Engineer: The target is 7,8-dihydroneopterin aldolase from Prevotellaceae, and the binder is a nanobody.

Target sequence: MHIHPTEIRLSDLRFRAYHGVLPQERVVGNDYCVNLSLTLSAVADATYTDQLEGTVNYAEAYQIVQAEMAAPSALLEHVAQRILTRLFNRFDLVEKAAVEVIKINPPFSADGAKAAVCLTATR

Starting nanobody: QVQLQESGGGLVQAGGSLRLSCAASGRTFSIANVGWFRQAPGKEREFVAAIDWRDGSTYDADSVKGRFAISRDNAKNTVYLQMNSLKPEDTAVYYCAAHAIYRDDGGVESRSYWGQGTQVTVSS

The predicted pose of the binder on its target:
């Protein structure tokens, strides 16, 4: 049996954040959903050792996303770029990463329209 | 937790002026943006003006541009809305809202806070 390079996913991360070009967005905020996929350069050692240091720490990856979502930006592309940059800088094992930042309409909106930016990067 | 208190509303004749105040109190880490919104009877709440707390940039809705001016006093954690050349269509409940950021050992968290509103009535 041959296990291929590990993919780690953090899905449906929910945030209230204040990104946007409209001034009202920066005062009242919007709901966001963030999806993250990390592909490692090889199978994580934790697959064989059951040791946390042999993989990407999911809590630290979440903390990076949380911190960048808490810093308002005009453009979601800029937020996504900041997240990717920190993930590559923190985790040497990451070969490829994809981040999707989804802006969800205001809570009282009936249509549930979404706007999303997805950035994918390789080391 | 942040508490917002509006004041300065009332009855004024068309063409007159009022200045609204929004004072922020409570335990806050920092204020990032403050804005004014209004709601007339039977209408949806609408944006009036906002100020970016860091650089002081101001933004006005088209319907009030040139007539209303938002300003701040950082020392008092207070935002003002100067309303000039008032028209009957400016009659509404005016609400202050703020985006506040607080930091603790676990990270950074953001919330929006709203005041209870102040009535402005412009008579012809």
């Amino acid at each position: 049996m041959h296990i291929h390079p590990t993919e780690i996913r953090l899905s449906d991360l929910r945030f209230r954040a204040y990104h946007g070009v409209l001034p009202q967005e920066r005062v009242v905020g919007n709901d966001y959903c963030v999806n993250l996929s990390l592909t490692l350069s090889a199978v994580a050692d934790a697959t064989y050792t059951d040791q946390l240091e042999g993989t990407v720490n999911y809590a630290e990856a979440y903390q990076i996303v949380q911190a960048e979502m808490a810093a308002p930006s005009a453009l979601l592309e800029h937020v996504a770029q900041r997240i990717l940059t920190r993930l590559f800088n923190r985790f040497d094992l990451v070969e490829k990463a994809a981040v999707e930042v989804i802006k969800i309409n205001p809570p009282f909106s009936a249509d549930g329209a979404k706007a999303a930016v997805c950035l994918t990067a390789t080391r | 937790q942040v508490q917002l208190q509006e004041s300065g509303g009332g009855l004024v004749q068309a063409g007159g002026s009022l200045r609204l105040s929004c004072a922020a109190s409570g335990r806050t880490f920092s204020i990032a943006n403050v804005g004014w919104f209004r709601q007339a009877p039977g209408k949806e709440r609408e944006f009036v003006a906002a100020i970016d707390w860091r650089d002081g940039s101001t933004y006005d809705a088209d319907s009030v541009k040139g007539r209303f001016a938002i300003s701040r006093d950082n020392a008092k954690n207070t935002v003002y809305l100067q309303m000039n050349s008032l028209k009957p269509e400016d009659t509404a409940v005016y609400y202050c809202a703020a985006h506040a950021i607080y930091r603790d050992d676990g990270g950074v968290e953001s919330r929006s806070y709203w005041g209870q509103g102040t009535q402005v009535t412009v008579s012809s």

Where do they meet?

Analyst: At the target's helical residues Pro23, Gln24, Arg26, Val27, Val28 and Ala70, and its loop residues Tyr18, Ala71 and Pro72. Numbering runs sequentially along each chain, without an antibody scheme. All structures and outcomes here are computed predictions, with no binding measurements behind them.

Engineer: What does Asn33Ile, in the binder's CDR1, do?

Analyst: Predicted binding is stronger, so the mutation is kept. Like asparagine, isoleucine rests against the target's Arg26 and Val27, but a nonpolar side chain probably suits valine and the arginine's hydrocarbon stem better. The binder's Asp52 also gains a salt bridge to Arg26.

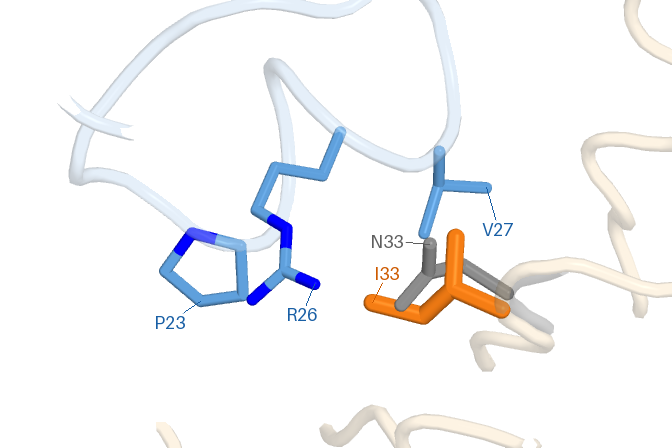
Asn33Ile, with the old side chain in gray, the new one in orange, and target Pro23, Arg26 and Val27 in blue. The close-ups each come from a single predicted structure, whose polar contacts are dashed; only those that persist from model to model count as bonds in the text.

Engineer: And Arg111Pro in CDR3?

Analyst: It makes predicted binding far weaker than for the best design so far, and is dropped. Arginine only grazes the target's Tyr18, yet with proline no reliable complex emerges. Proline restricts the backbone and may distort the neighboring binder residue Ser112, which hydrogen-bonds to the target.

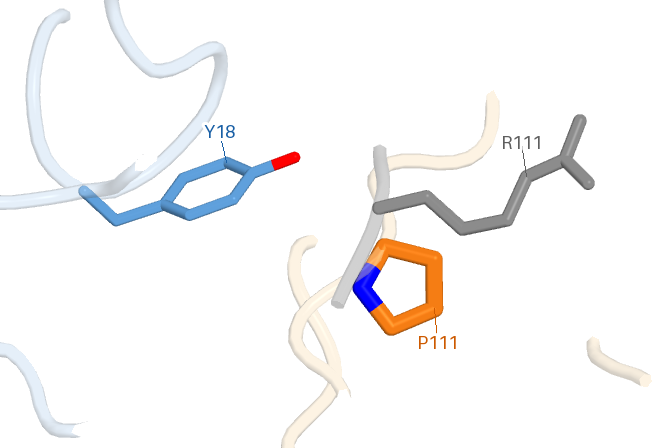
Arg111Pro beside the target's Tyr18.

Engineer: What about Val108Met with Ser112Thr, both in CDR3?

Analyst: The pair gives stronger predicted binding, and both carry forward. Neither residue at 108 holds a steady contact. Thr112 keeps serine's hydrogen bonds to the target's Tyr18 and the backbone of Val27 and Val28, and now also nestles against Val28. Its extra methyl group is a plausible cause, though the trial doesn't separate the mutations.

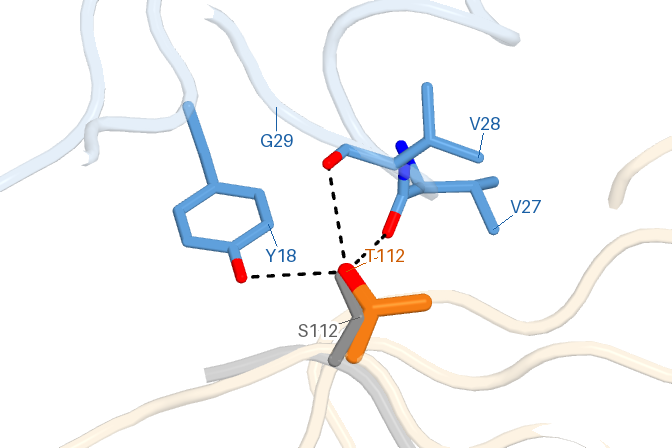
Ser112Thr with target Tyr18, Val27, Val28 and Gly29.

Engineer: How do Tyr59Gln in CDR2 and His99Tyr in CDR3 fare together?

Analyst: Predicted binding is much weaker, so neither stays. Tyr59 lies against the target's Pro23 and hydrogen-bonds to Arg26, while His99 sits against the target's Tyr18 and Val27. The variant can't be placed with confidence. Losing the ring at 59, enlarging the one at 99, or both could be responsible.

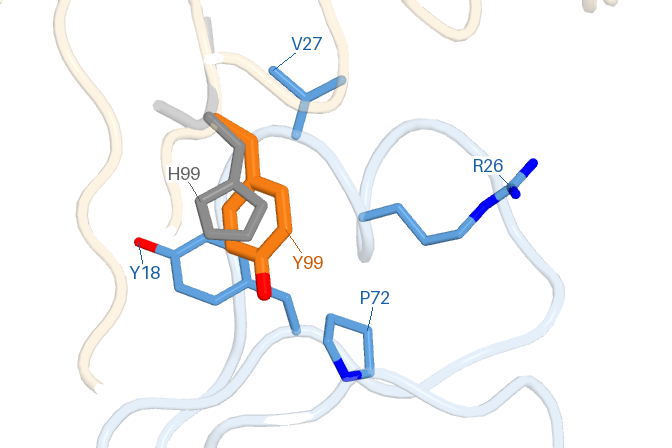
His99Tyr laid onto the earlier pose, near target Tyr18, Arg26, Val27 and Pro72.

Engineer: Suppose Ile33Trp is paired with His99Val?

Analyst: Far weaker predicted binding follows, and both are discarded. Ile33 and His99 each touch the target's Val27, and no dependable arrangement appears once they are replaced. Tryptophan may be too bulky, while valine may be too short to stand in for histidine.

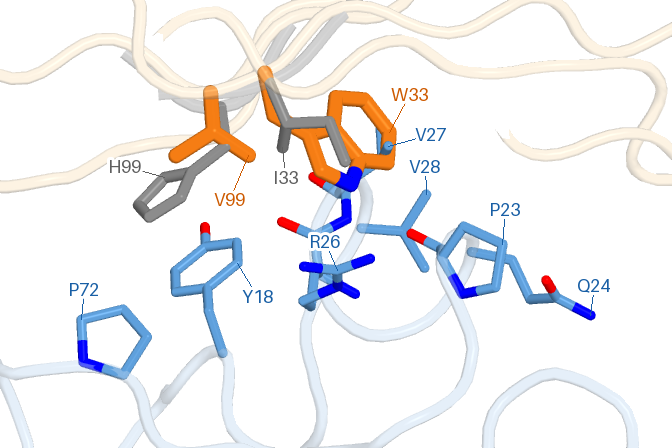
Ile33Trp and His99Val overlaid on the earlier pose, with target residues including Tyr18, Arg26 and Val27.

Engineer: What happens with Arg111Phe?

Analyst: Predicted binding is essentially unchanged, so Arg111 remains. Either side chain only brushes the target's Tyr18. The binder's Met108 and Ser110 pick up contacts with the target's Ala71 and Tyr18 respectively, without evident benefit. Tolerating phenylalanine suggests that proline's problem lies in the backbone rather than the lost charge.

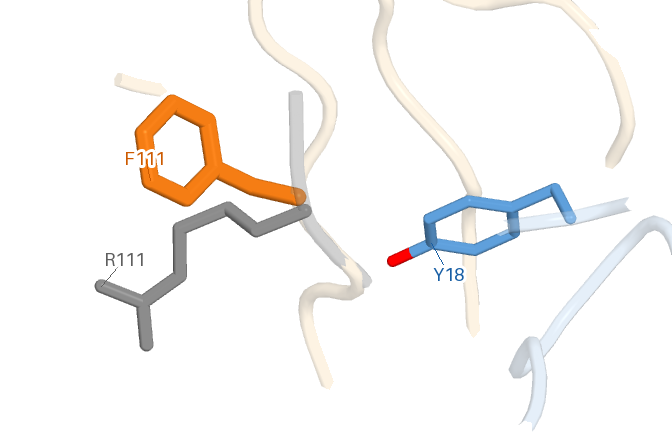
Arg111Phe next to target Tyr18.

Engineer: And Asp52His, in CDR2?

Analyst: This mutation greatly weakens predicted binding and is left out. Aspartate forms the salt bridge with the target's Arg26, whereas the histidine variant has no trustworthy placement. Larger and mostly neutral, histidine is probably a poor partner for that positive charge.

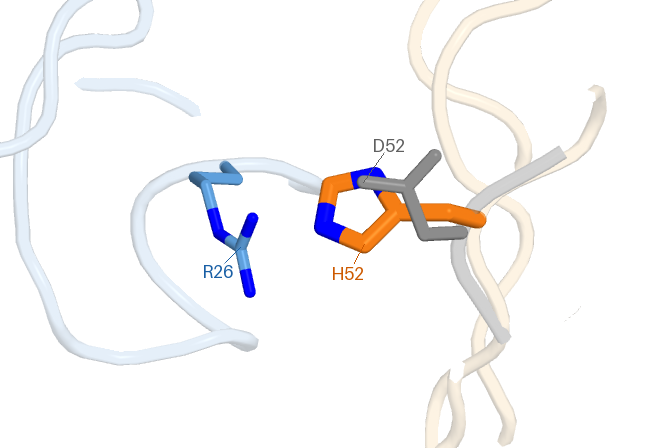
Asp52His superimposed on the earlier pose, beside target Arg26.

Engineer: What does His99Leu do alone?

Analyst: Predicted binding is weaker, so histidine stays. Leucine still meets the target's Tyr18 but loses Val27. The binder's Thr112 also loses its packing against the target's Val28 and its hydrogen bond to that residue's backbone. Histidine's flat, polar ring seems to span Tyr18 and Val27 in a way that helps seat the rest of CDR3.

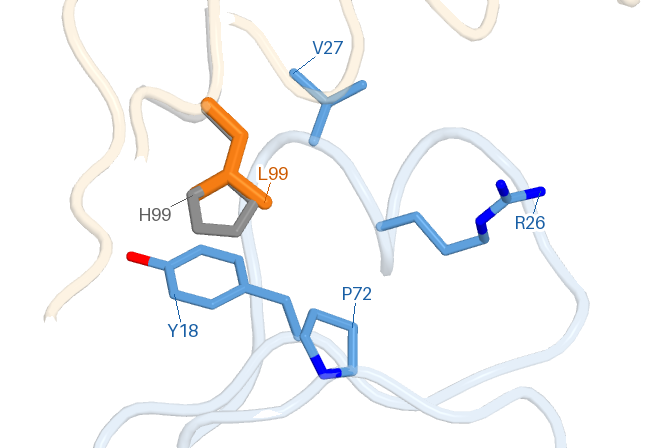
His99Leu among target Tyr18, Arg26, Val27 and Pro72.

Engineer: How about Ile33Phe with His99Ile?

Analyst: Together they leave predicted binding far weaker, and neither is adopted. The existing residues cover the target's Tyr18, Arg26 and Val27 between them, but the variant's position is too uncertain to read contacts from. Phenylalanine might crowd position 33, and isoleucine at 99 lacks histidine's shape and polarity.

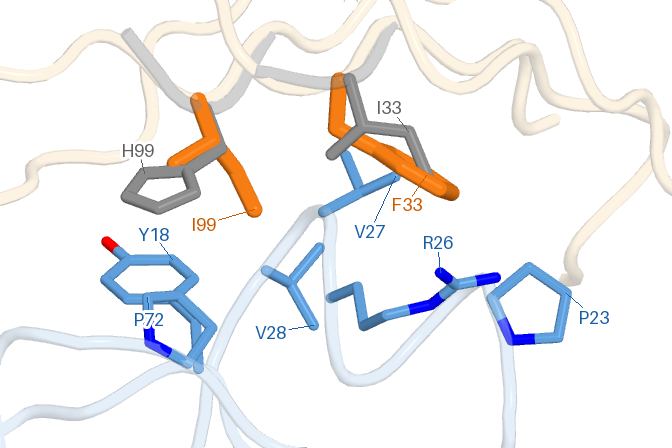
Ile33Phe and His99Ile mapped onto the earlier pose, with target residues including Tyr18, Arg26 and Val27.

Engineer: What comes of Gly35Thr in CDR1?

Analyst: Much weaker predicted binding, so glycine is retained. Gly35 makes only glancing contact with the target's Val27, and the threonine variant finds no convincing fit. Glycine has no side chain, so it may leave room that a branched residue would block.

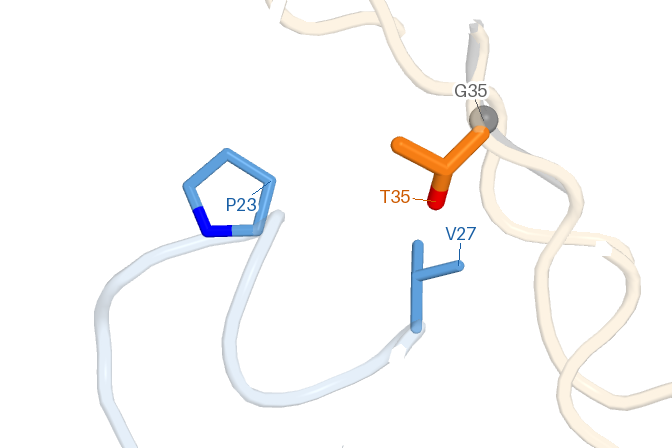
Gly35Thr placed on the earlier pose, near target Pro23 and Val27.

Engineer: And Gly35Met?

Analyst: Predicted binding is again far weaker, and the mutation is dropped. Glycine's light touch on the target's Val27 gives way to an unresolved complex. Methionine is flexible and unbranched, which suggests that the difficulty is added volume more than branching.

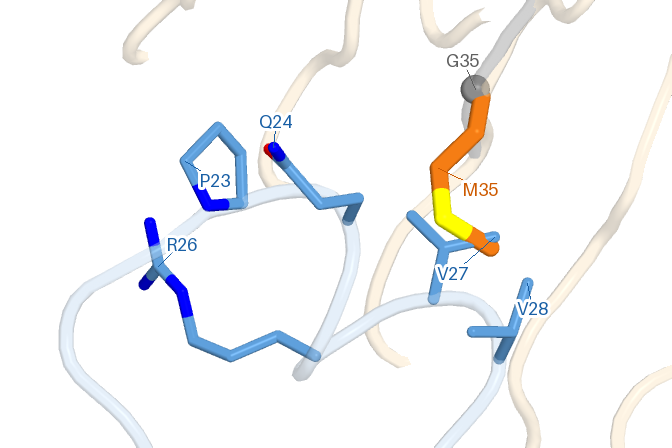
Gly35Met on the earlier pose, with target Pro23, Gln24, Arg26, Val27 and Val28.

Engineer: What if Asp52Ser and Tyr59Thr come together in CDR2?

Analyst: The combination weakens predicted binding and isn't kept. Ser52 has no lasting contact, so the salt bridge to the target's Arg26 is gone. Thr59 still leans on the target's Pro23 but lacks tyrosine's hydrogen bond to Arg26. That arginine loses two polar partners, a likely explanation, although each mutation's share is unknown.

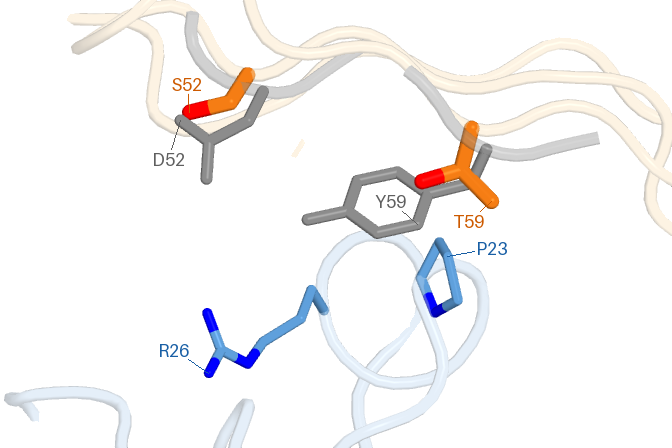
Asp52Ser and Tyr59Thr with target Pro23 and Arg26.

Engineer: How does a trial of Val34Pro and Gly35Ser, in CDR1, turn out?

Analyst: Binding is predicted to be much weaker, and both are set aside. The original residues just skim the target's Val27, and the variant yields no credible docking. Proline could disturb the backbone, or serine could take up the space glycine leaves open.

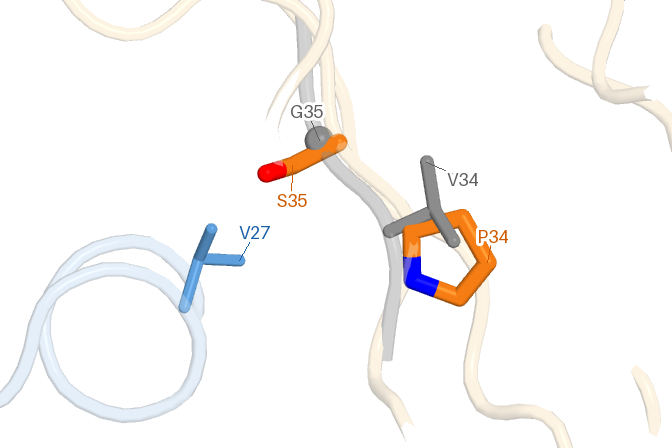
Val34Pro and Gly35Ser laid over the earlier pose, beside target Val27.

Engineer: And His99Phe with Thr112Trp?

Analyst: Predicted binding becomes far weaker, so the best design so far stands. His99 and Thr112 together engage the target's Tyr18, Val27 and Val28, while their replacements can't be reliably located. Phenylalanine lacks histidine's polar nitrogens, and tryptophan puts a large ring where a small hydroxyl-bearing side chain fits. Either could disrupt this patch.

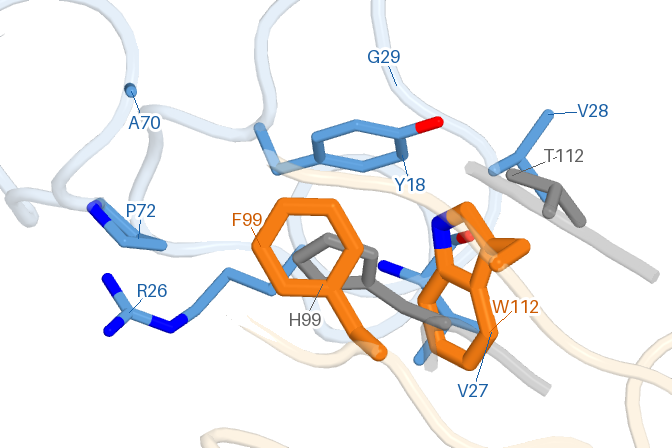
His99Phe and Thr112Trp with target residues including Tyr18, Val27 and Val28.

Engineer: What about Gly35Ala plus Arg111Lys?

Analyst: That pair has weaker predicted binding and is discarded. Lysine, like arginine, hardly reaches the target's Tyr18. Ala35 now presses on the target's Val27, and the binder's Ile33 gains contact with Pro23. However, the binder's Phe37 and Thr112 lose their packing on the target's Val27 and Val28 respectively. Even a methyl group at 35 may shift the helix's seating, though lysine's role isn't excluded.

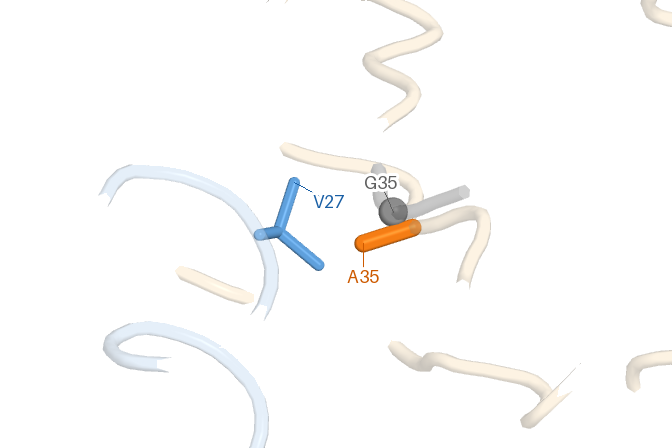
Gly35Ala next to target Val27.

Engineer: What do Ala98Val and Ser110Asn do in CDR3?

Analyst: They strengthen predicted binding, and both are kept. Ala98 scarcely meets the target's Val27, and valine there has no consistent contact. Where Ser110 only brushes the target's Tyr18, asparagine settles against it and hydrogen-bonds to the backbone of the target's Ala70. The longer amide's reach may outweigh Thr112 losing its hydrogen bond to the target's Val28, but Val98 could also contribute indirectly.

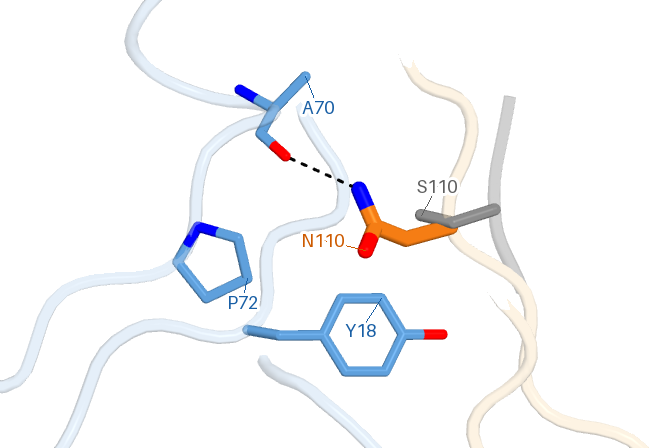
Ser110Asn with target Tyr18, Ala70 and Pro72.

Engineer: Which design is best overall?

Analyst: The one carrying Asn33Ile, Ala98Val, Val108Met, Ser110Asn and Ser112Thr. Its predicted binding is far stronger than the starting nanobody's, with moderate confidence in the modelled interface.

Final sequence: QVQLQESGGGLVQAGGSLRLSCAASGRTFSIAIVGWFRQAPGKEREFVAAIDWRDGSTYDADSVKGRFAISRDNAKNTVYLQMNSLKPEDTAVYYCAVHAIYRDDGGMENRTYWGQGTQVTVSS

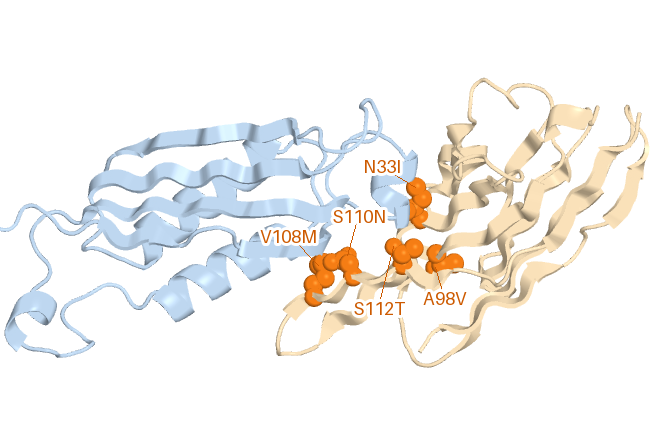
The whole final complex, with the target pale blue, the binder pale orange and side chains that differ from the start as orange spheres.

Engineer: So what does this target want from a binder?

Analyst: The predictions favor nonpolar cover for the target's helix from Pro23 to Val28, supplied by the binder's Ile33 and its framework aromatics Phe37, Phe47 and Trp114, though no trial varies those three. They favor polar partners for the target's Arg26: a negative charge at binder position 52 and a hydrogen-bonding tyrosine at 59. Around the target's Tyr18, they prefer the binder's His99, Asn110 and Thr112, which combine close packing with hydrogen bonds to the target's backbone.

They also favor leaving binder position 35 as glycine. The things to avoid are proline at 111, losing the acid at 52, and swapping His99 for a hydrophobic or larger aromatic residue. Bulky rings at 33 or 112 and proline at 34 look unfavorable too, although those appear only alongside other mutations.